# Tetratricopeptide repeat protein and a nanobody, one mutant at a time

The target, a tetratricopeptide repeat protein from Rothia (possibly one domain of it): MTEPNKPLEQMTAQERLDLGISYLGESRFDKAIGALSSIRREEADPETYAQAQLNLGAAYYAQSELDQSIEALSSIRREEADPETYADAQFNLGAAYAKSGKREQS

The starting nanobody binder, numbered sequentially rather than by an antibody scheme: QVQLVESGGGLVQPRGSLRLSCAASGFIFDFIRFSWYRQAPGKEREMVSTIDTLDGRTNYSDSVKGRFTISRDNAKNTVYLHMNSLKPEDTAVYYCNAKVGGLDPWGQGTQVTVSS

This is the structural model for those sequences.
Amino acid sequence: MTEPNKPLEQMTAQERLDLGISYLGESRFDKAIGALSSIRREEADPETYAQAQLNLGAAYYAQSELDQSIEALSSIRREEADPETYADAQFNLGAAYAKSGKREQS
Amino acid sequence: QVQLVESGGGLVQPRGSLRLSCAASGFIFDFIRFSWYRQAPGKEREMVSTIDTLDGRTNYSDSVKGRFTISRDNAKNTVYLHMNSLKPEDTAVYYCNAKVGGLDPWGQGTQVTVSS
Repeated sequence: MTEPNKPLEQMTAQERLDLGISYLGESRFDKAIGALSSIRREEADPETYAQAQLNLGAAYYAQSELDQSIEALSSIRREEADPETYADAQFNLGAAYAKSGKREQS
Repeated sequence: QVQLVESGGGLVQPRGSLRLSCAASGFIFDFIRFSWYRQAPGKEREMVSTIDTLDGRTNYSDSVKGRFTISRDNAKNTVYLHMNSLKPEDTAVYYCNAKVGGLDPWGQGTQVTVSS
């Protein structure tokens, strides 16, 4: 189980990203959201921020917080992300919309 | 919690057939891409087949094209790998993998052994 040895405030954006992804793999979604949401666009490489938003969207999706998932995934800009990261974001965005639509139709 | 469980492996004769199953839980419609991989002793893990959940598009490695078929049953949240015309070279541990955003869970694997 992932246990960081220093506070988030002392971590780089990349370290926070790695921590958040580790929490996701352990299904610790609240902790994942905390680490990933602390990464600011202006303080990270564009791709690091894109991956943070991609994984933040996955964490929100796992908690059925679909509006927040869509917001995170939609924030990823094509010019800021590697092609694979952007493609993954678009696929996940489609899944989030589909789940939201199914819940609204009943 | 996302979990993937492979089953259906076993010992089979050459030119035989086998169906692998991958049952997913916690993951009813989160699959973007579902994949089968395999790893033979002393070799790197290699992609065998993929299926994209949104449009149903499939892909196959050259080594299995025409012999293996990937399919899914959304009602059972299960993906299958139908393996025909099996060869000793297909002997490997077969793994299923699902990709949803940054999540990339793997199953524990199921052994397929094609006798010589």

All structures and binding effects described here come from computational prediction, not from laboratory measurement.

## Ile32Arg and Asp55Gly

The starting binder has no reliable placement on the target. How do Ile32Arg in its CDR1 loop and Asp55Gly in CDR2 affect recognition?

Predicted recognition suffers, and both replacements are dropped. The mutant's placement is also uncertain, so no contact explains the decline.

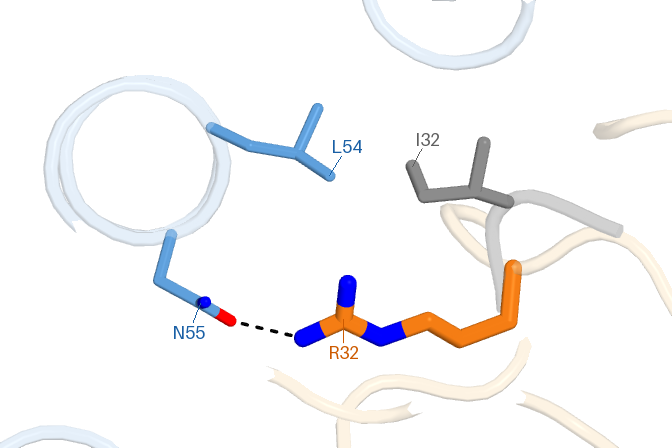
Ile32Arg near target Leu54 and Asn55, with the old binder overlaid on the new pose (old side chain gray, new orange, target residues blue). In every panel, a dashed line is a polar contact in that particular model; only those that persist from model to model count as bonds in the text.

## Lys99Asn

Does Lys99Asn, at a binder CDR3 position with no established partners, favour or disfavour binding?

It disfavours binding in the model, and lysine stays. A positive charge is removed, but without a trustworthy pose its role is unclear.

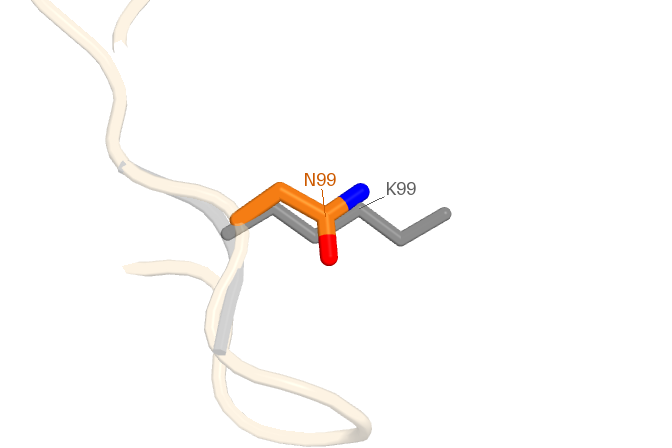
Lys99Asn with the old binder overlaid on the new pose and no target residue close enough to draw.

## Lys99Phe

With an aromatic ring at that same position, does the Lys99Phe mutant bind more tightly than the starting design?

No, it is predicted to bind less tightly, again without a dependable pose. Neither a neutral polar group nor a hydrophobic ring substitutes for lysine, hinting that its charge matters.

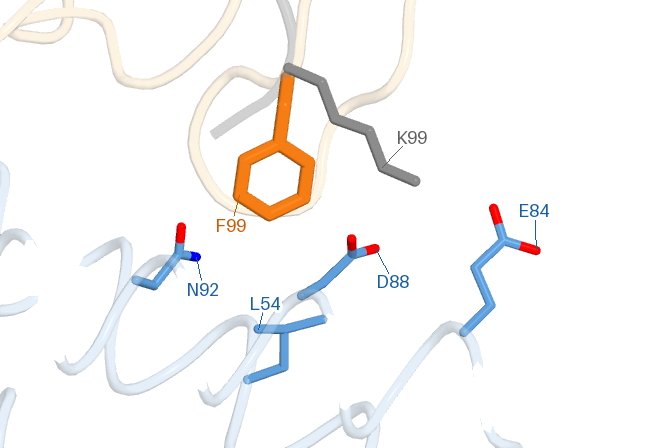
Lys99Phe with target Leu54, Glu84, Asp88 and Asn92.

## Ile32Met

Binder Ile32 likewise has no known partners. What does Ile32Met do to recognition?

Predicted recognition improves, making this the best design so far. The binder now has a defined placement, yet Met32 makes no lasting contact with the target. The unbranched side chain may act indirectly, through how CDR1 folds.

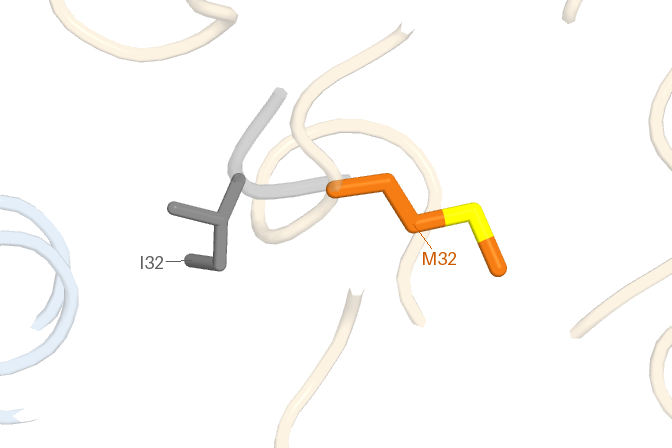
Ile32Met with the old binder overlaid on the new pose and no target residue within drawing range.

## Phe27Tyr

Binder Phe27, in CDR1, rests against target Phe29 and Ala62. Does Phe27Tyr favour or disfavour binding?

It does neither in the prediction, so phenylalanine stays. Tyrosine touches the same residues, suggesting that the ring does the work and the hydroxyl adds little.

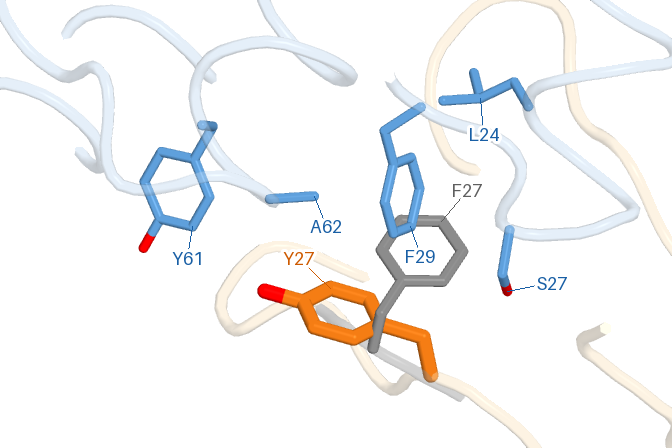
Phe27Tyr with target Leu24, Ser27, Phe29, Tyr61 and Ala62.

## Ile28Pro

Binder Ile28, next along CDR1, has no consistent hold on the target. Does the Ile28Pro mutant bind more tightly than the best design so far?

Yes, far more tightly by prediction, and proline is carried forward. It sits against target Tyr61 and Ala62. Binder Gln1 trades packing for a backbone hydrogen bond with target Glu26, while binder Val2 gains contact with target Gly25 and a hydrogen bond to Ser27. Proline's rigid ring probably sets the loop's shape while supplying a compact nonpolar surface.

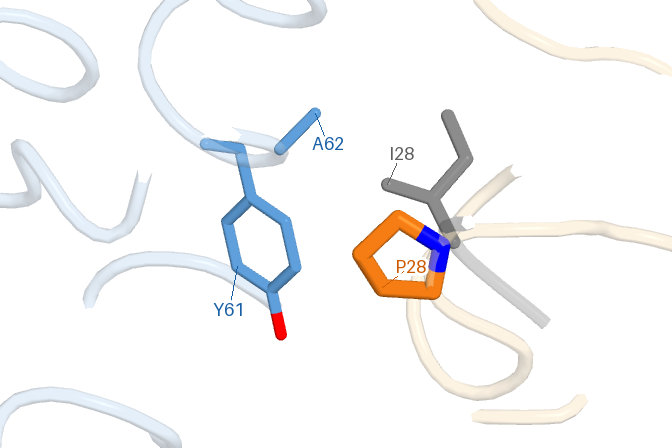
Ile28Pro with target Tyr61 and Ala62.

## Pro28Thr

Binder Pro28 now leans on target Tyr61 and Ala62. How does recognition respond to Pro28Thr?

Predicted recognition suffers greatly, so proline remains. Threonine keeps target Tyr61 but loses Ala62. Binder Val2 loses its bond to target Ser27, although binder Leu103 reaches target Ile21. Branched like isoleucine, threonine presumably cannot reproduce proline's shape and backbone restraint.

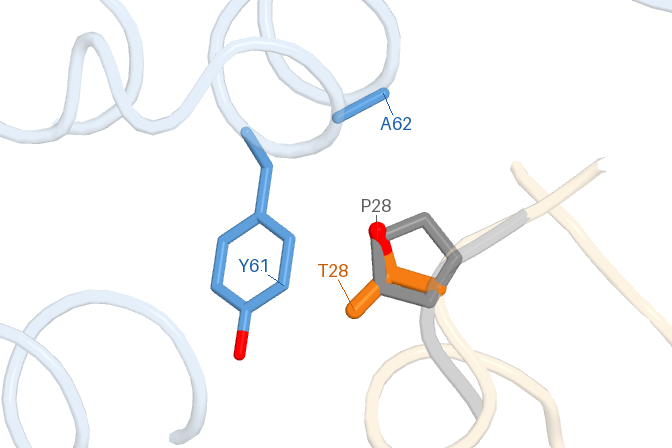
Pro28Thr with target Tyr61 and Ala62.

## Asp55Gly and Gly102Ser

Binder Asp55 has no stable target contact, while binder Gly102, in CDR3, makes a backbone hydrogen bond with target Asn55. Do Asp55Gly and Gly102Ser together favour or disfavour binding?

They favour predicted binding, and both join the best design so far. Ser102 keeps the backbone bond, adds another hydrogen bond to target Asn55 and touches Ile21, while Gly55 stays disengaged. Binder Thr53 and Leu103 gain packing, whereas binder Asp30 and Leu54 lose some and Val2 loses its bond to target Ser27. A small hydroxyl side chain plausibly suits the asparagine, but neither replacement is tested alone.

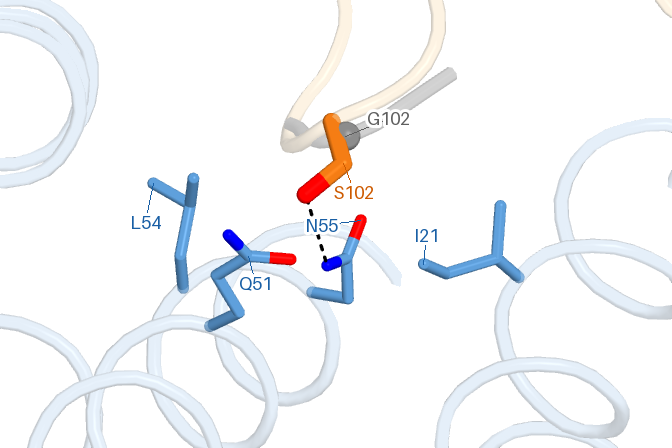
Gly102Ser with target Ile21, Gln51, Leu54 and Asn55.

## Pro28Tyr and Asp30Phe

In CDR1, binder Pro28 contacts target Tyr61 and Ala62, and binder Asp30 hydrogen-bonds to Tyr61 and forms a salt bridge with target Lys99. Do Pro28Tyr and Asp30Phe give tighter binding?

No, predicted binding is far weaker, and both are discarded. The model no longer places the binder reliably. Added bulk, lost rigidity or the missing charge could each be responsible.

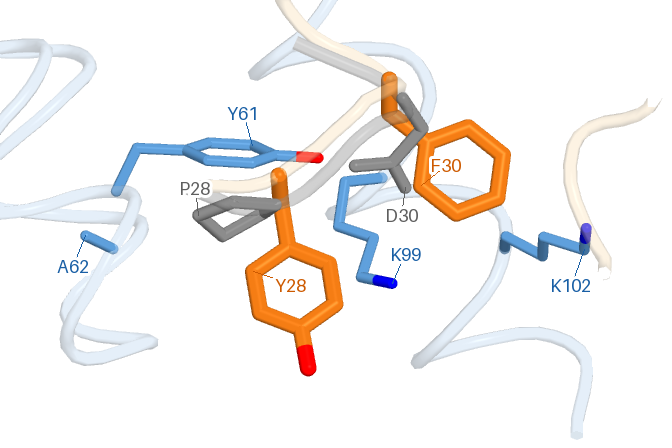
Pro28Tyr and Asp30Phe, overlaid on the earlier design's pose, with target Tyr61, Ala62, Lys99 and Lys102.

## Gly101Met

Binder Gly101, in CDR3, only grazes target Leu54, Asn55, Ala58, Asp88 and Asn92. What happens to recognition with Gly101Met?

It suffers badly in the model, and glycine stays. Methionine presses against all of these except Asp88, and binder Asp30 and Leu54 gain packing. However, binder Arg33 stops packing against target Asp88, and binder Thr53 leaves target Ala95. The side chain may wedge the surfaces apart or deny the loop a turn that needs glycine.

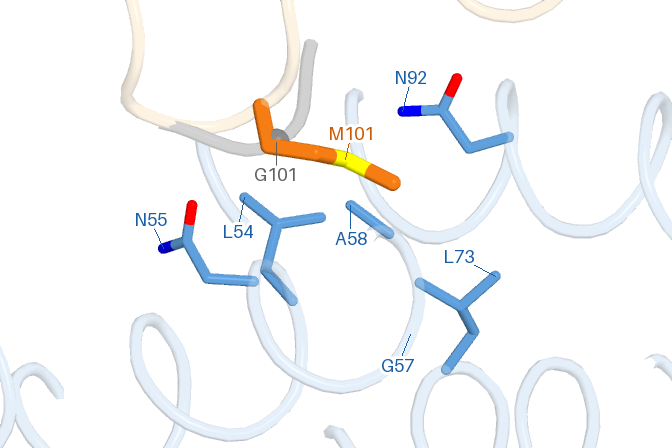
Gly101Met with target Leu54, Asn55, Ala58 and Asn92.

## Phe27Trp and Gly101Asp

Binder Phe27 lies against target Phe29, Ala58 and Ala62, while binder Gly101 skims the surface around target Leu54 and Asp88. Do Phe27Trp and Gly101Asp favour or disfavour binding?

They strongly disfavour computed binding and are not kept. Trp27 keeps target Ala58 but exchanges Phe29 and Ala62 for Leu24. Asp101 touches target Leu54 and brings its negative charge near Asp88. Binder Gln1 and Val2 lose backbone bonds to target Glu26 and Gly25. An oversized ring, crowding at position 101 and charge repulsion may all contribute.

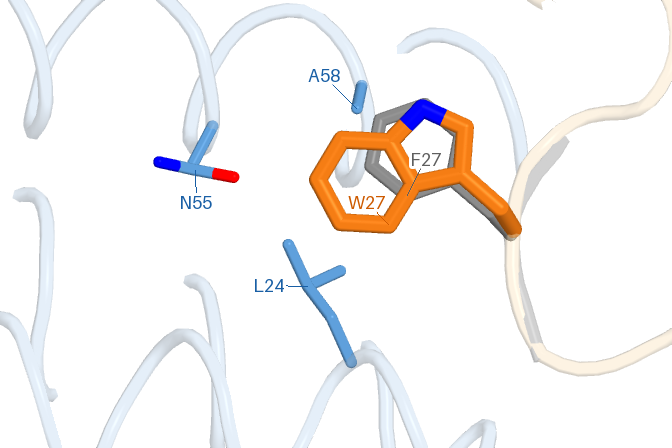
Phe27Trp with target Leu24, Asn55 and Ala58, the old binder overlaid on the new pose.

## Gly26Ser and Asp30Ala

Binder Gly26, in CDR1, has a backbone hydrogen bond with target Ser27, and binder Asp30 engages target Tyr61 and Lys99. Does the mutant with Gly26Ser and Asp30Ala bind more tightly?

No, it is expected to bind much less tightly and is set aside. Ser26 preserves the backbone bond, but Ala30 merely brushes target Tyr61 and Ala95. Binder Gln1 and Val2 also lose contacts. Removing the carboxylate is a plausible cause, though serine may contribute.

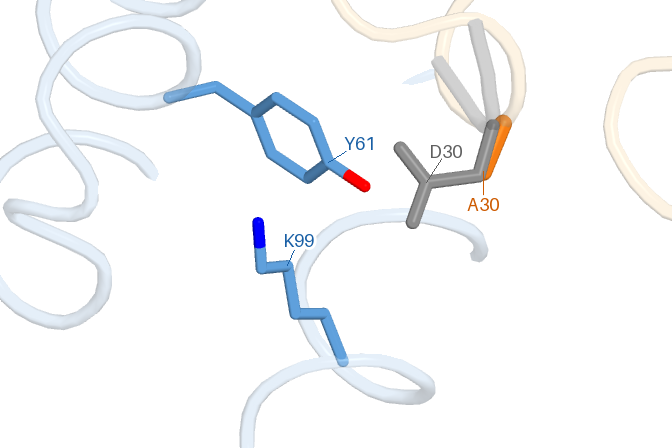
Asp30Ala with target Tyr61 and Lys99.

## Phe27Glu and Phe31Tyr

Binder Phe27 covers target Phe29, Ala58 and Ala62, and binder Phe31, also in CDR1, nestles among target Ala58, Tyr61, Asn92 and Ala95. How do Phe27Glu and Phe31Tyr affect recognition?

Modelled recognition suffers, so both phenylalanines stay. Glu27 hardly reaches the target, Tyr31 gains a hydrogen bond to target Asn92 but loses Ala95, and binder Gln1 and Val2 loosen. Glutamate seems ill suited to a nonpolar patch, but tyrosine's own effect is unresolved.

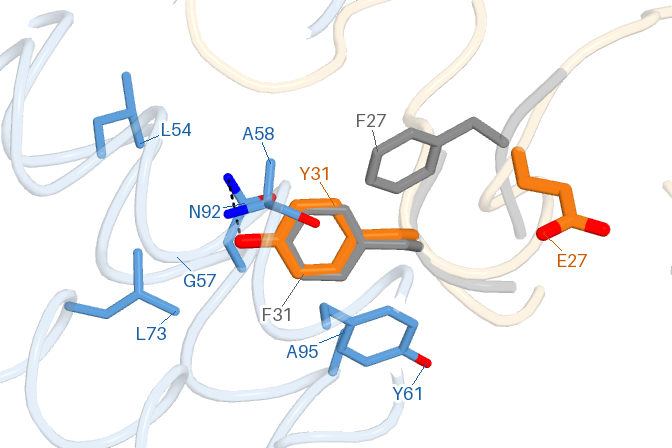
Phe31Tyr and Phe27Glu with target residues including Ala58, Tyr61, Asn92 and Ala95.

## Arg33Leu

Binder Arg33, in CDR1, lies along target Asp88 and Phe91 and forms a salt bridge with Asp88. Does Arg33Leu favour or disfavour binding?

It disfavours predicted binding, and arginine is retained. Leucine touches both residues but cannot form the salt bridge, and binder Gln1, Val2 and Phe31 lose contacts. Nonpolar contact apparently cannot replace the charge pairing.

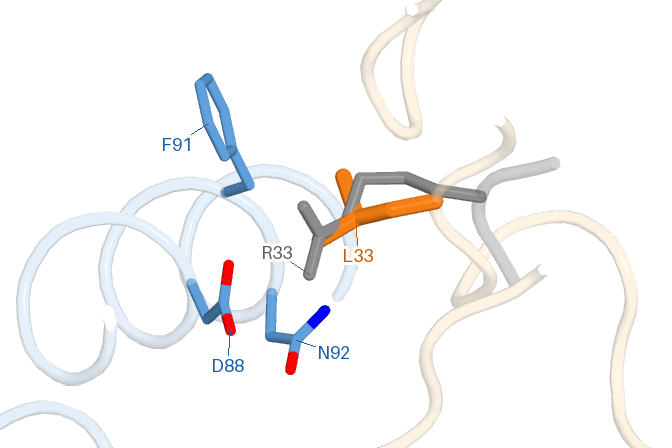
Arg33Leu with target Asp88, Phe91 and Asn92.

## Asp30Thr and Ser102Arg

Binder Asp30 pairs with target Tyr61 and Lys99, while binder Ser102 touches target Ile21 and hydrogen-bonds to Asn55. Do Asp30Thr and Ser102Arg tighten binding?

No, computed binding is much weaker, and neither is adopted. Thr30 instead contacts target Phe91 and hydrogen-bonds to Asn92. Arg102 keeps target Ile21 and gains a salt bridge with Asp18, but gives up Asn55. Binder Gln1 and Arg33 also lose contacts. The new polar links apparently cannot make up for the old ones.

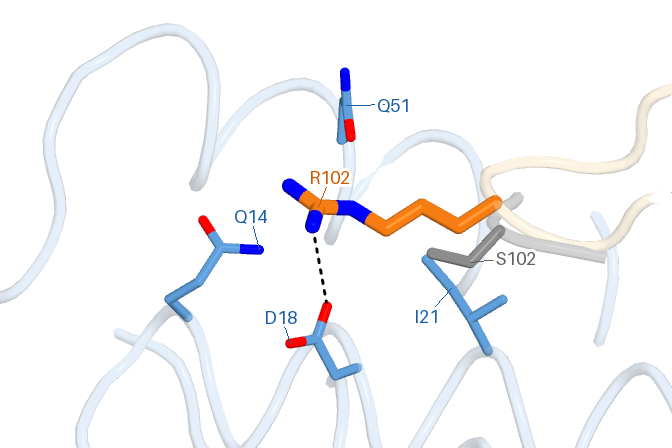
Ser102Arg with target Gln14, Asp18, Ile21 and Gln51, the old binder overlaid on the new pose.

## Gly26Glu and Leu103Thr

Binder Gly26 bonds through its backbone to target Ser27, and binder Leu103, in CDR3, covers target Ile21, Leu24 and Gly25. What do Gly26Glu and Leu103Thr do to recognition?

Recognition is predicted to suffer, and both are dropped. Glu26 keeps the backbone bond, but Thr103 reaches only target Ile21. Threonine is probably too short and polar for this patch, although glutamate may share the cost.

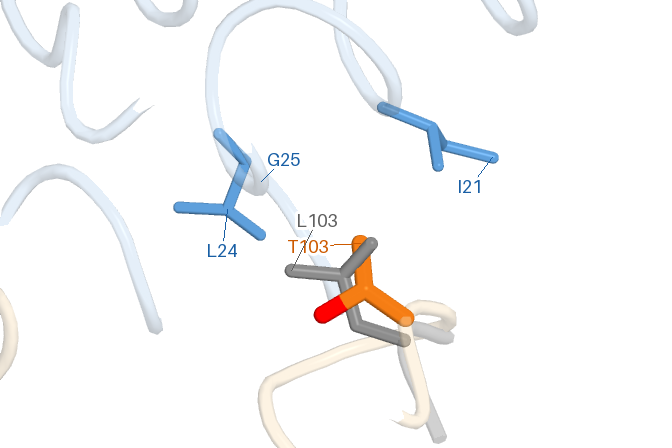
Leu103Thr with target Ile21, Leu24 and Gly25.

## Gly26Val and Pro28Phe

With binder Gly26 bonded to target Ser27, and binder Pro28 against target Tyr61 and Ala62, do Gly26Val and Pro28Phe favour or disfavour binding?

They disfavour modelled binding and are not kept. Val26 loses the bond, while Phe28 leaves target Tyr61 and spreads over Leu24, Phe29, Ala58 and Ala62. Binder Phe31 gains contacts, but binder Phe27 loses target Ala58, and binder Asp30 loses its salt bridge. The loop seems to rearrange at a cost that the extra packing does not repay.

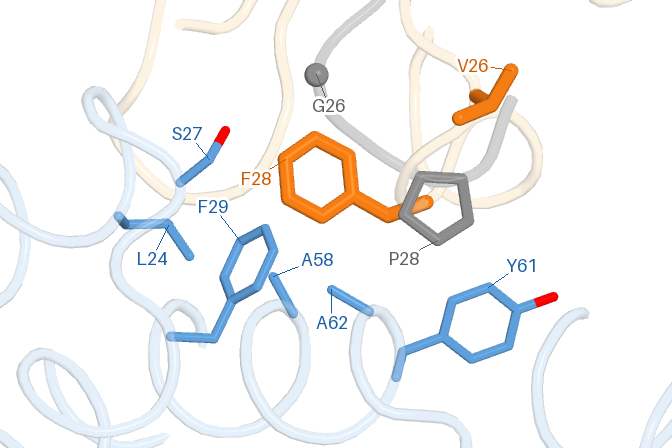
Pro28Phe and Gly26Val with target Leu24, Ser27, Phe29, Ala58, Tyr61 and Ala62.

## What the target wants from a binder

The best design overall carries Ile28Pro, Ile32Met, Asp55Gly and Gly102Ser: QVQLVESGGGLVQPRGSLRLSCAASGFPFDFMRFSWYRQAPGKEREMVSTIDTLGGRTNYSDSVKGRFTISRDNAKNTVYLHMNSLKPEDTAVYYCNAKVGSLDPWGQGTQVTVSS

Its interface is confidently modelled, and its predicted binding is far better than the starting design's.

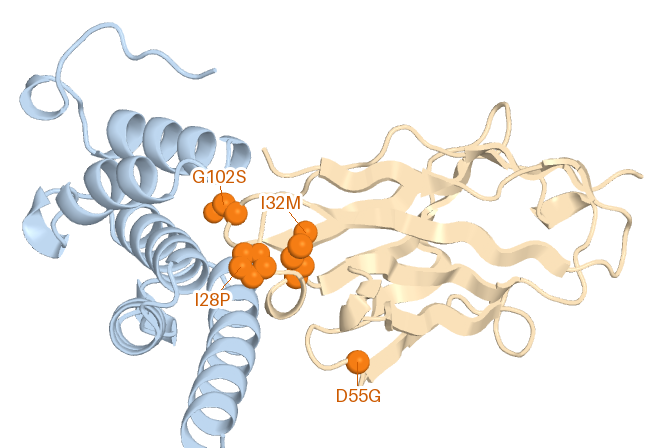
The final complex, with the target pale blue, the binder pale orange and side chains that differ from the start as orange spheres.

The predictions favour nonpolar side chains against the target's helices. These include phenylalanine or tyrosine at binder position 27, over target Phe29 and Ala62, and especially proline at 28, against Tyr61 and Ala62. Binder Phe31 fills the space between target Ala58, Tyr61, Asn92 and Ala95, and binder Leu103 covers target Ile21, Leu24 and Gly25. Methionine is preferred at binder position 32, apparently indirectly.

Around this packing, they favour matched charges: binder Asp30 with target Lys99, binder Arg33 with target Asp88, and binder Lys99 with target Glu84 and Asp88. Binder Ser102 offers a small hydrogen-bonding partner to target Asn55, while binder Gln1, Val2 and Gly26 make backbone hydrogen bonds with the target stretch from Gly25 to Ser27.

The predictions argue against replacing binder Pro28, removing those charges or adding a side chain at binder Gly101. Replacing binder Gly26, putting a charge or a larger ring at 27 and shortening Leu103 also look unfavourable, though these are tested only alongside other replacements. Added contacts do not by themselves improve predicted binding when existing ones are displaced.